# Fitting a minibinder to an aromatic patch on a reverse transcriptase

A surface of aromatic rings and aliphatic side chains, edged with charges, poses a problem of shape: a binder must cover the nonpolar carbon closely while leaving polar groups access to water or a partner. Here that surface belongs to an RNA-directed DNA polymerase (reverse transcriptase) from an unclassified Desulfotomaculum, and the binder is a three-helix protein of 63 residues. All structures and outcomes are computed rather than measured, so read every effect on binding as a prediction.

Target sequence, possibly a single domain: MEVVSDLLSRMKLRLSLEKTIISSFQEGFNFLGFHFGKRHVGVGKKSLKSVYAKVRQLTQRNQGNIPIERVIAELNPKIEGWANYHRYVNNISLFRSLDRWVRNRVRAYIRRQWRDRGRWKIYSSEELDRMGLARMEWKIPS

Starting binder: SMRELLIESFKAMVKIEALFKEHSHLKKLIMKYKPQLVLLLANKDYKKFIKLGNETIEEFENA

Co-folded model of the target and the binder:
């Protein structure tokens, strides 16, 4: 009785796992930071959350005493690496959207530092480029 | 059968993700295989995906 019940339980678990696997291919699944949908491949949700979290960490208020040059030096490897890793999705709109968000985070960081010193300036995207801030969109092939 | 191809593809995917996390320092080797693996899955070429996937697994287990 115990051996037969155990065998039946293992068979039921295996069949349930196989059904789950098959339905994942029908509904969509994630692999290597990508989402494989029914009709197209996109950047996976966890991978997007990860880059947002990393940029947020590097530009957060409790690091406000770190000079902006160092913040940019720490940002660049992360955003360039992320963009290079996902570039073959070939989604320029997403990468431009991420670049705008990153640049707004950097502007806010600079504003917080200068506000405390009685100075503030709004940095253009071109000025941020000259300061060395990378653009993820540059990883998309032309 | 297609059912067997999907199950084998999934097993390979699980092993590949684990190996890539374990050997994350081997960035050049990961990038050698990753675009091909992603492309084969995107084209739903499960036979070729399983073949390349098993080659990838063997190479990383021997690394």

Each round makes replacements in the incumbent, the best binder so far. Residues belong to the binder unless marked as the target's.

## Round 1

E17→D + K44→L is predicted to weaken binding, and the starting design stays. Aspartate still touches target F31 but, probably because it is shorter, loses glutamate's hydrogen bond to the backbone of target L32. Loop position 44 also gives up a faint contact with target K38.

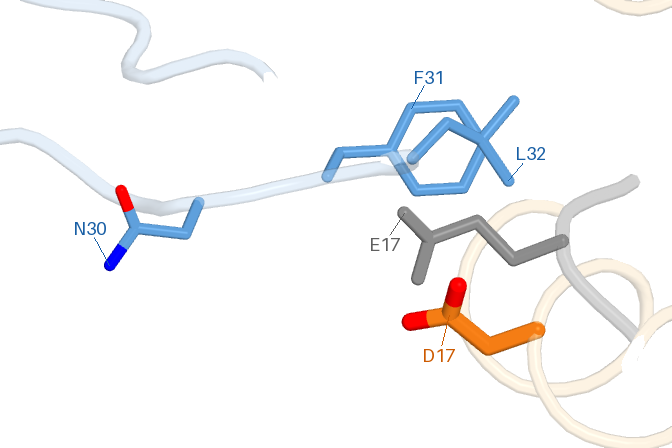
E17→D near target N30, F31 and L32, with the old side chain gray, the new one orange and target residues blue. In every panel, a dashed line is a polar contact in that particular model; only those that persist from model to model count as bonds in the text.

## Round 2

F10→L + K44→R brings a large predicted loss and is discarded. In helix 1, L10 keeps target I21 and adds target F25, while R44 lies against target F29 and hydrogen-bonds to the target backbone at F25 and G37. These added contacts do not explain the loss; the missing aromatic bulk at position 10 may.

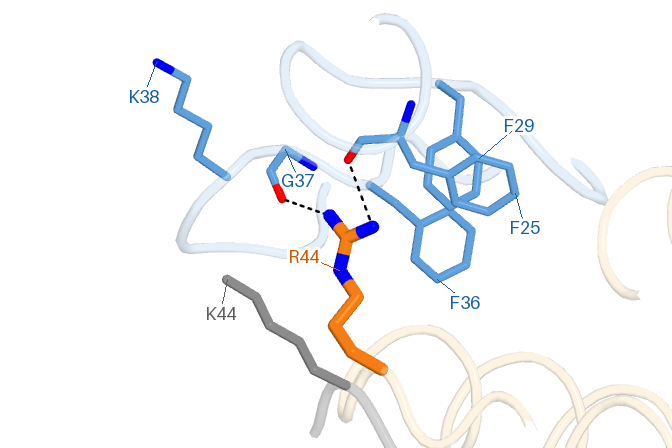
K44→R among target F25, F29, F36, G37 and K38.

## Round 3

L6→M + V14→K ranks higher and becomes the incumbent. Methionine meets target I22 and F25 just as leucine does, and position 14 has no lasting contact in either form. Elsewhere, I7 gains target I21 and L37 gains target L32, while the E17 hydrogen bond and R3's salt bridge to target E18 disappear. Better nonpolar packing may outweigh those losses, but neither replacement can be credited alone.

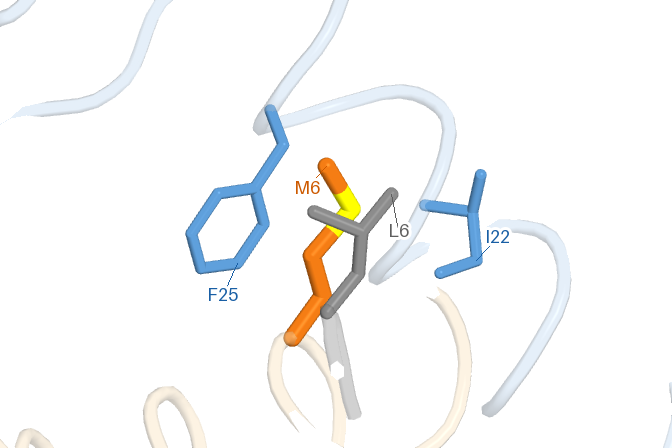
L6→M beside target I22 and F25.

## Round 4

L37→M + A42→S is predicted to destabilize the complex and is dropped. In helix 2, M37 reaches target F31 as well as L32, and position 42 trades target Y88 for target V41. I7 loses target I21 and V38 loses target L32, suggesting that the new contacts come at the expense of existing packing.

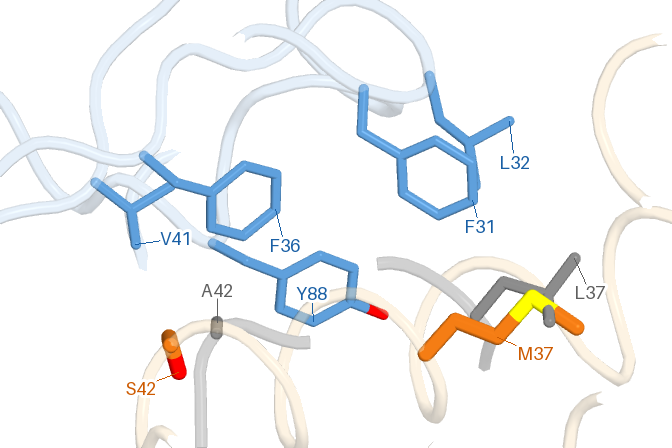
L37→M + A42→S with target F31, L32, F36, V41 and Y88.

## Round 5

N43→K + E55→K ranks about level, so the incumbent stays. Position 43 loses a glancing contact with target Y88, and position 55 remains off the interface. The R3 salt bridge returns without evident benefit.

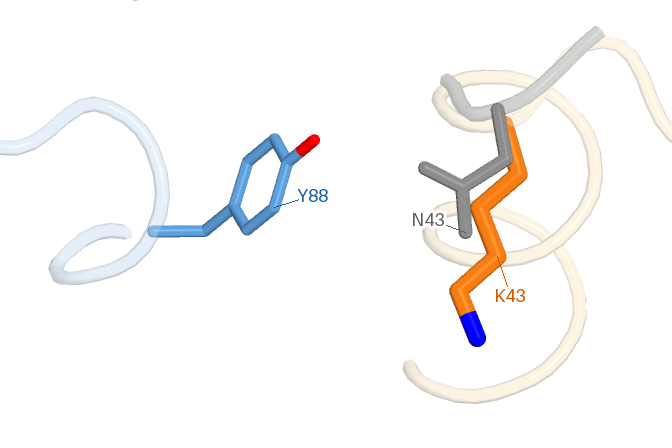
N43→K near target Y88.

## Round 6

K27→P + P35→M is predicted to strengthen binding, and both replacements are carried forward. P35 only grazes target Y85, whereas methionine settles against target F34, Y85 and Y88. Its flexible, sulfur-bearing chain suits aromatic rings, making it the likelier cause. However, R3 also regains its salt bridge, and P27, though position 27 never holds the target, could influence helix 2.

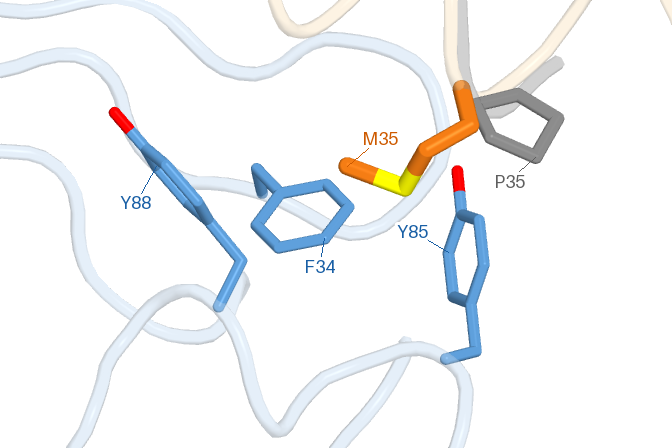
P35→M with target F34, Y85 and Y88.

## Round 7

K34→G + F49→W ranks lower and is set aside. Lysine rests against target L32 and Y85, presumably through its hydrocarbon stem; glycine leaves only a trace of the former contact and may loosen the helix. M35 also loses target Y88. In helix 3, W49 retains phenylalanine's contact with target F31.

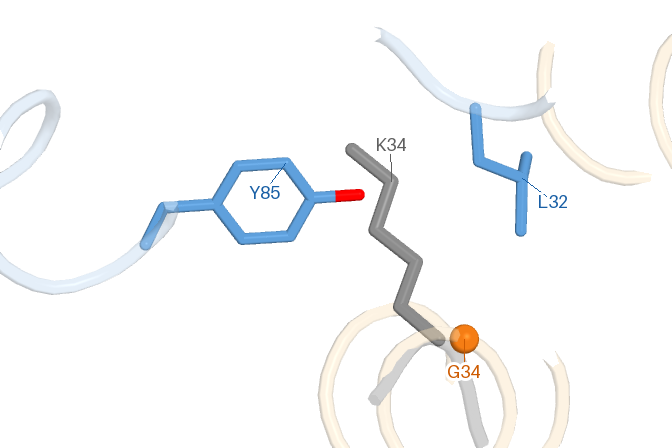
K34→G beside target L32 and Y85.

## Round 8

S24→A + N54→K leaves predicted binding essentially unchanged and is not adopted. Neither the loop position nor the helix 3 position engages the target, before or after.

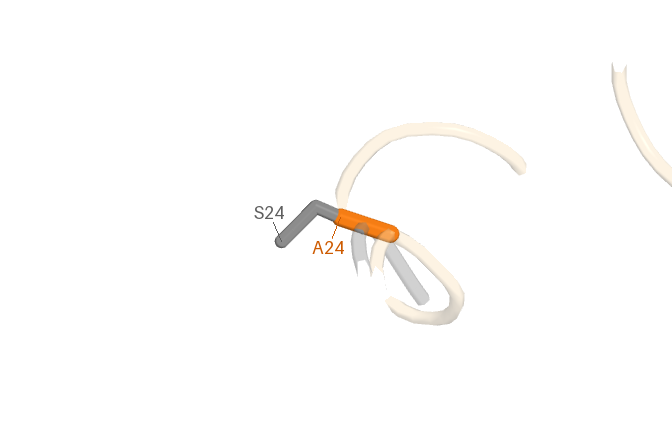
S24→A, with no target residue near enough to draw.

## Round 9

S9→D + M35→I gives a predicted loss, and the incumbent holds. Shorter, branched isoleucine merely brushes target Y85, abandoning methionine's aromatic cluster. D9 hydrogen-bonds to target T20, where serine only skims target F25.

The whole binder also shifts. E17 recovers its hydrogen bond, L41 meets target F25 and Y46 meets target I21, but R3 and M6 leave target I22 and the salt bridge breaks. So broad a rearrangement makes blame hard to assign.

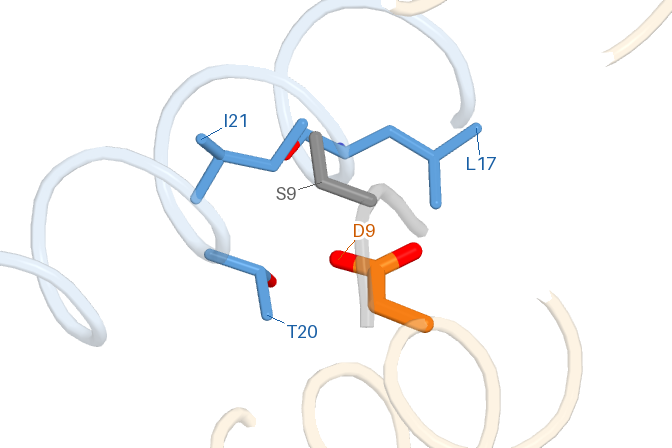
S9→D near target L17, T20 and I21, with the old binder laid onto the new pose.

## Round 10

K21→E + K44→R makes little predicted difference and is not kept. Position 21 stays clear of the target, while arginine exchanges lysine's hydrogen bond to the target K38 backbone for bonds to the target backbone at F25 and G37. This tolerance points to F10→L as the likelier problem in round 2.

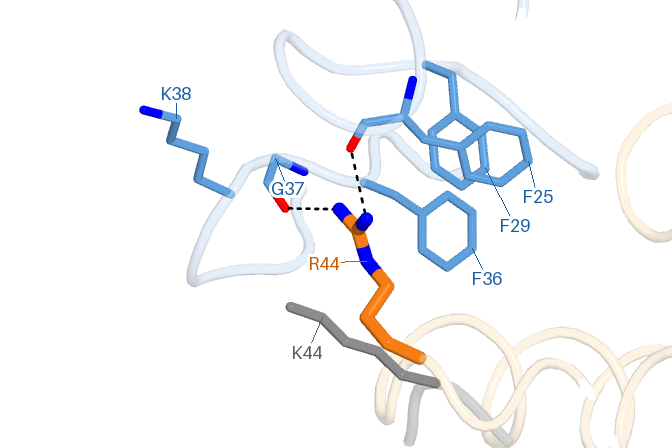
K44→R alongside target F25, F29, F36, G37 and K38.

## Round 11

E17→L + F20→L is predicted to weaken binding greatly and is rejected. L17 still meets target F31, but L20 scarcely reaches target L32, which the phenylalanine ring covers. I16 loses target F31, and K44 loses its hydrogen bond. Lost coverage at position 20 is a plausible cause, although removing the glutamate may also matter.

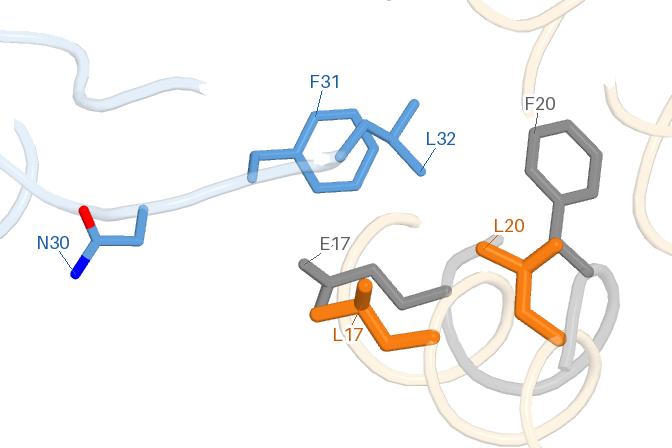
E17→L + F20→L near target N30, F31 and L32.

## Round 12

M6→Q + K44→R roughly ties with the incumbent, which stays. Glutamine preserves the contacts with target I22 and F25, suggesting that position 6 accepts a polar tip on a chain of similar length. R44 switches backbone partners as before, and the R3 salt bridge disappears without apparent cost.

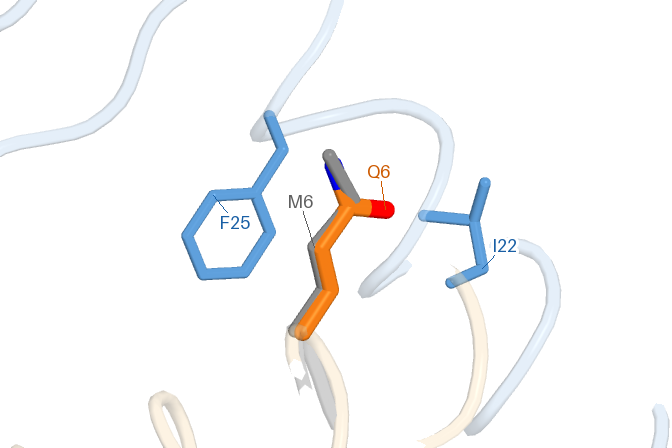
M6→Q beside target I22 and F25.

## Round 13

I16→W + K44→E is predicted to be about neutral and is passed over. Tryptophan, like isoleucine, touches target F31 and finds no new partner for its extra bulk. E44 lets go of the target, so the loop's hydrogen bond appears dispensable.

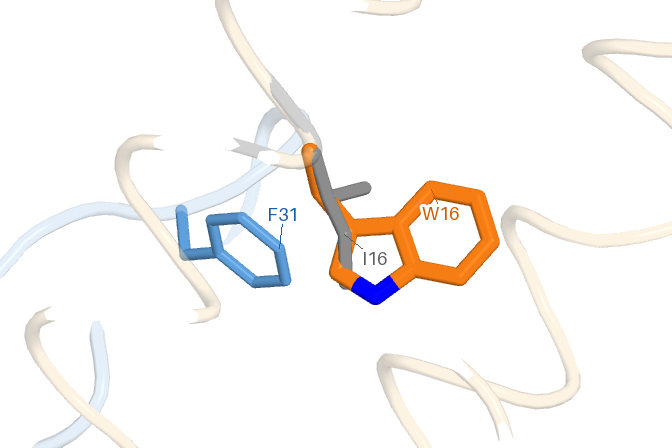
I16→W next to target F31.

## Round 14

R3→Y + L39→F is predicted to destabilize the complex and is discarded. Tyrosine keeps target I22 but cannot form the salt bridge. F39 takes over leucine's contact with target Y88, while M35 loses target F34 and Y88. Since the bridge seems expendable in round 12, crowding of methionine by the new ring at 39 is the likelier explanation.

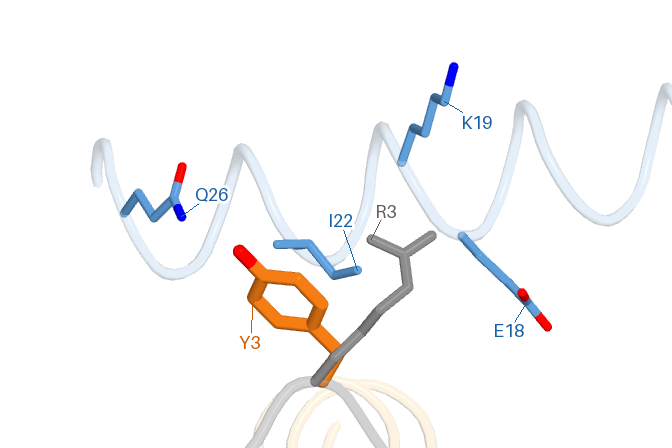
R3→Y among target E18, K19, I22 and Q26.

## Round 15

L37→I + Y46→W ranks lower, leaving the incumbent in place. I37 retains target L32, W46 meets target F29 as well as F25, and S9 gains target F25. Yet the salt bridge breaks and M35 again loses target F34 and Y88, which may outweigh the additions.

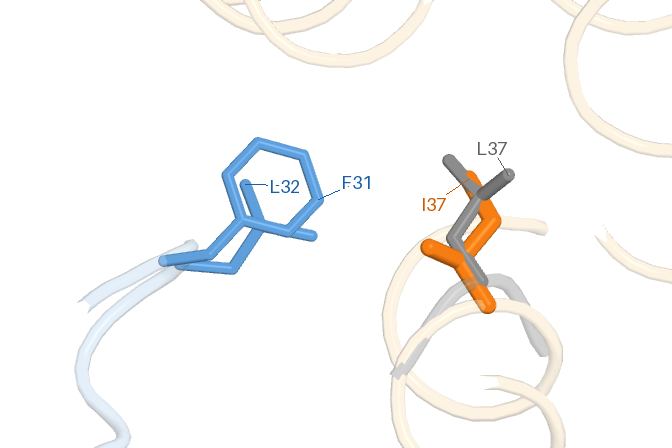
L37→I beside target F31 and L32.

## Round 16

M6→Q + L39→K yields neither a clear predicted gain nor a loss and is not retained. Glutamine again holds target I22 and F25. Lysine stands in for leucine against target Y88, probably using its flexible stem. V38 also reaches that tyrosine, while the salt bridge lapses.

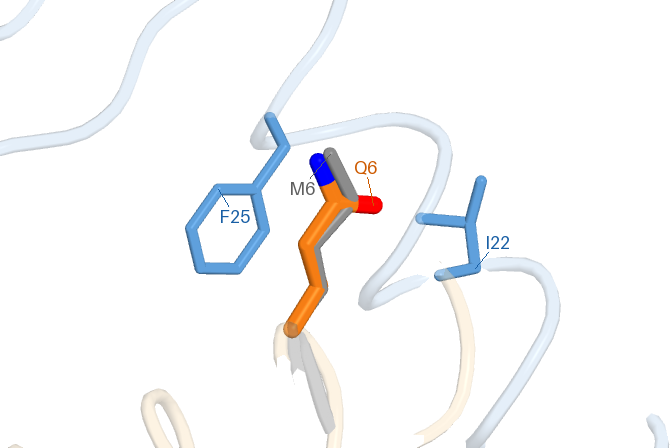
M6→Q with target I22 and F25.

## Round 17

R3→T + F10→W ranks about the same, and the incumbent remains. Threonine keeps target I22 without the salt bridge, and K44 loses its hydrogen bond. Tryptophan retains target I21 and adds target L17, consistent with position 10 accepting a large aromatic side chain.

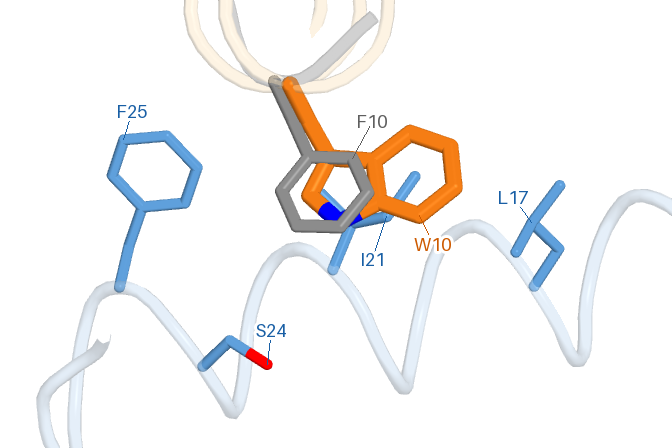
F10→W among target L17, I21, S24 and F25.

## What this target wants from a binder

The best design comes from round 6. It carries L6→M + V14→K + K27→P + P35→M, ranks far higher than the start and has a confidently predicted interface.

Final binder: SMRELMIESFKAMKKIEALFKEHSHLPKLIMKYKMQLVLLLANKDYKKFIKLGNETIEEFENA

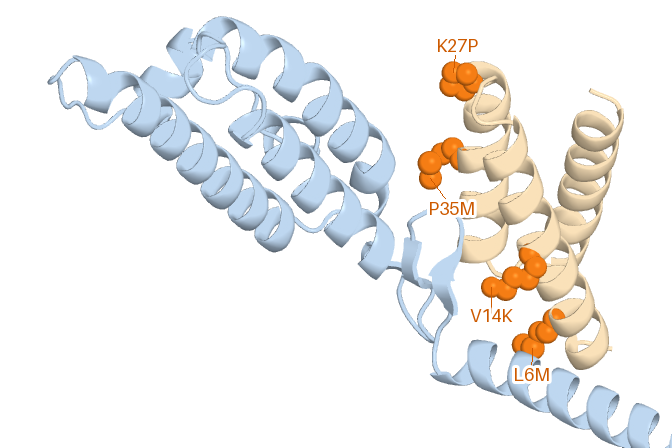
The final complex, with the target pale blue, the binder pale orange and side chains that differ from the start as orange spheres.

The predictions favor continuous nonpolar coverage, although paired replacements make each position's preference an inference. On helix 1, they favor aromatic rings at 10 and 20, against target I21 and L32 respectively, and methionine or glutamine at 6. On helix 2, they favor a long stem at 34 and flexible methionine at 35, among target F34, Y85 and Y88. M13, V38 and L41, never varied, cover the target's central phenylalanines, supported by Y46 and F49.

The salt bridge at 3 and the hydrogen bonds at 44 appear optional. The predictions discourage leucine in place of the rings at 10 or 20, glycine at 34, and bulkier or differently branched side chains wherever they cost position 35 its contact with the target's aromatic cluster.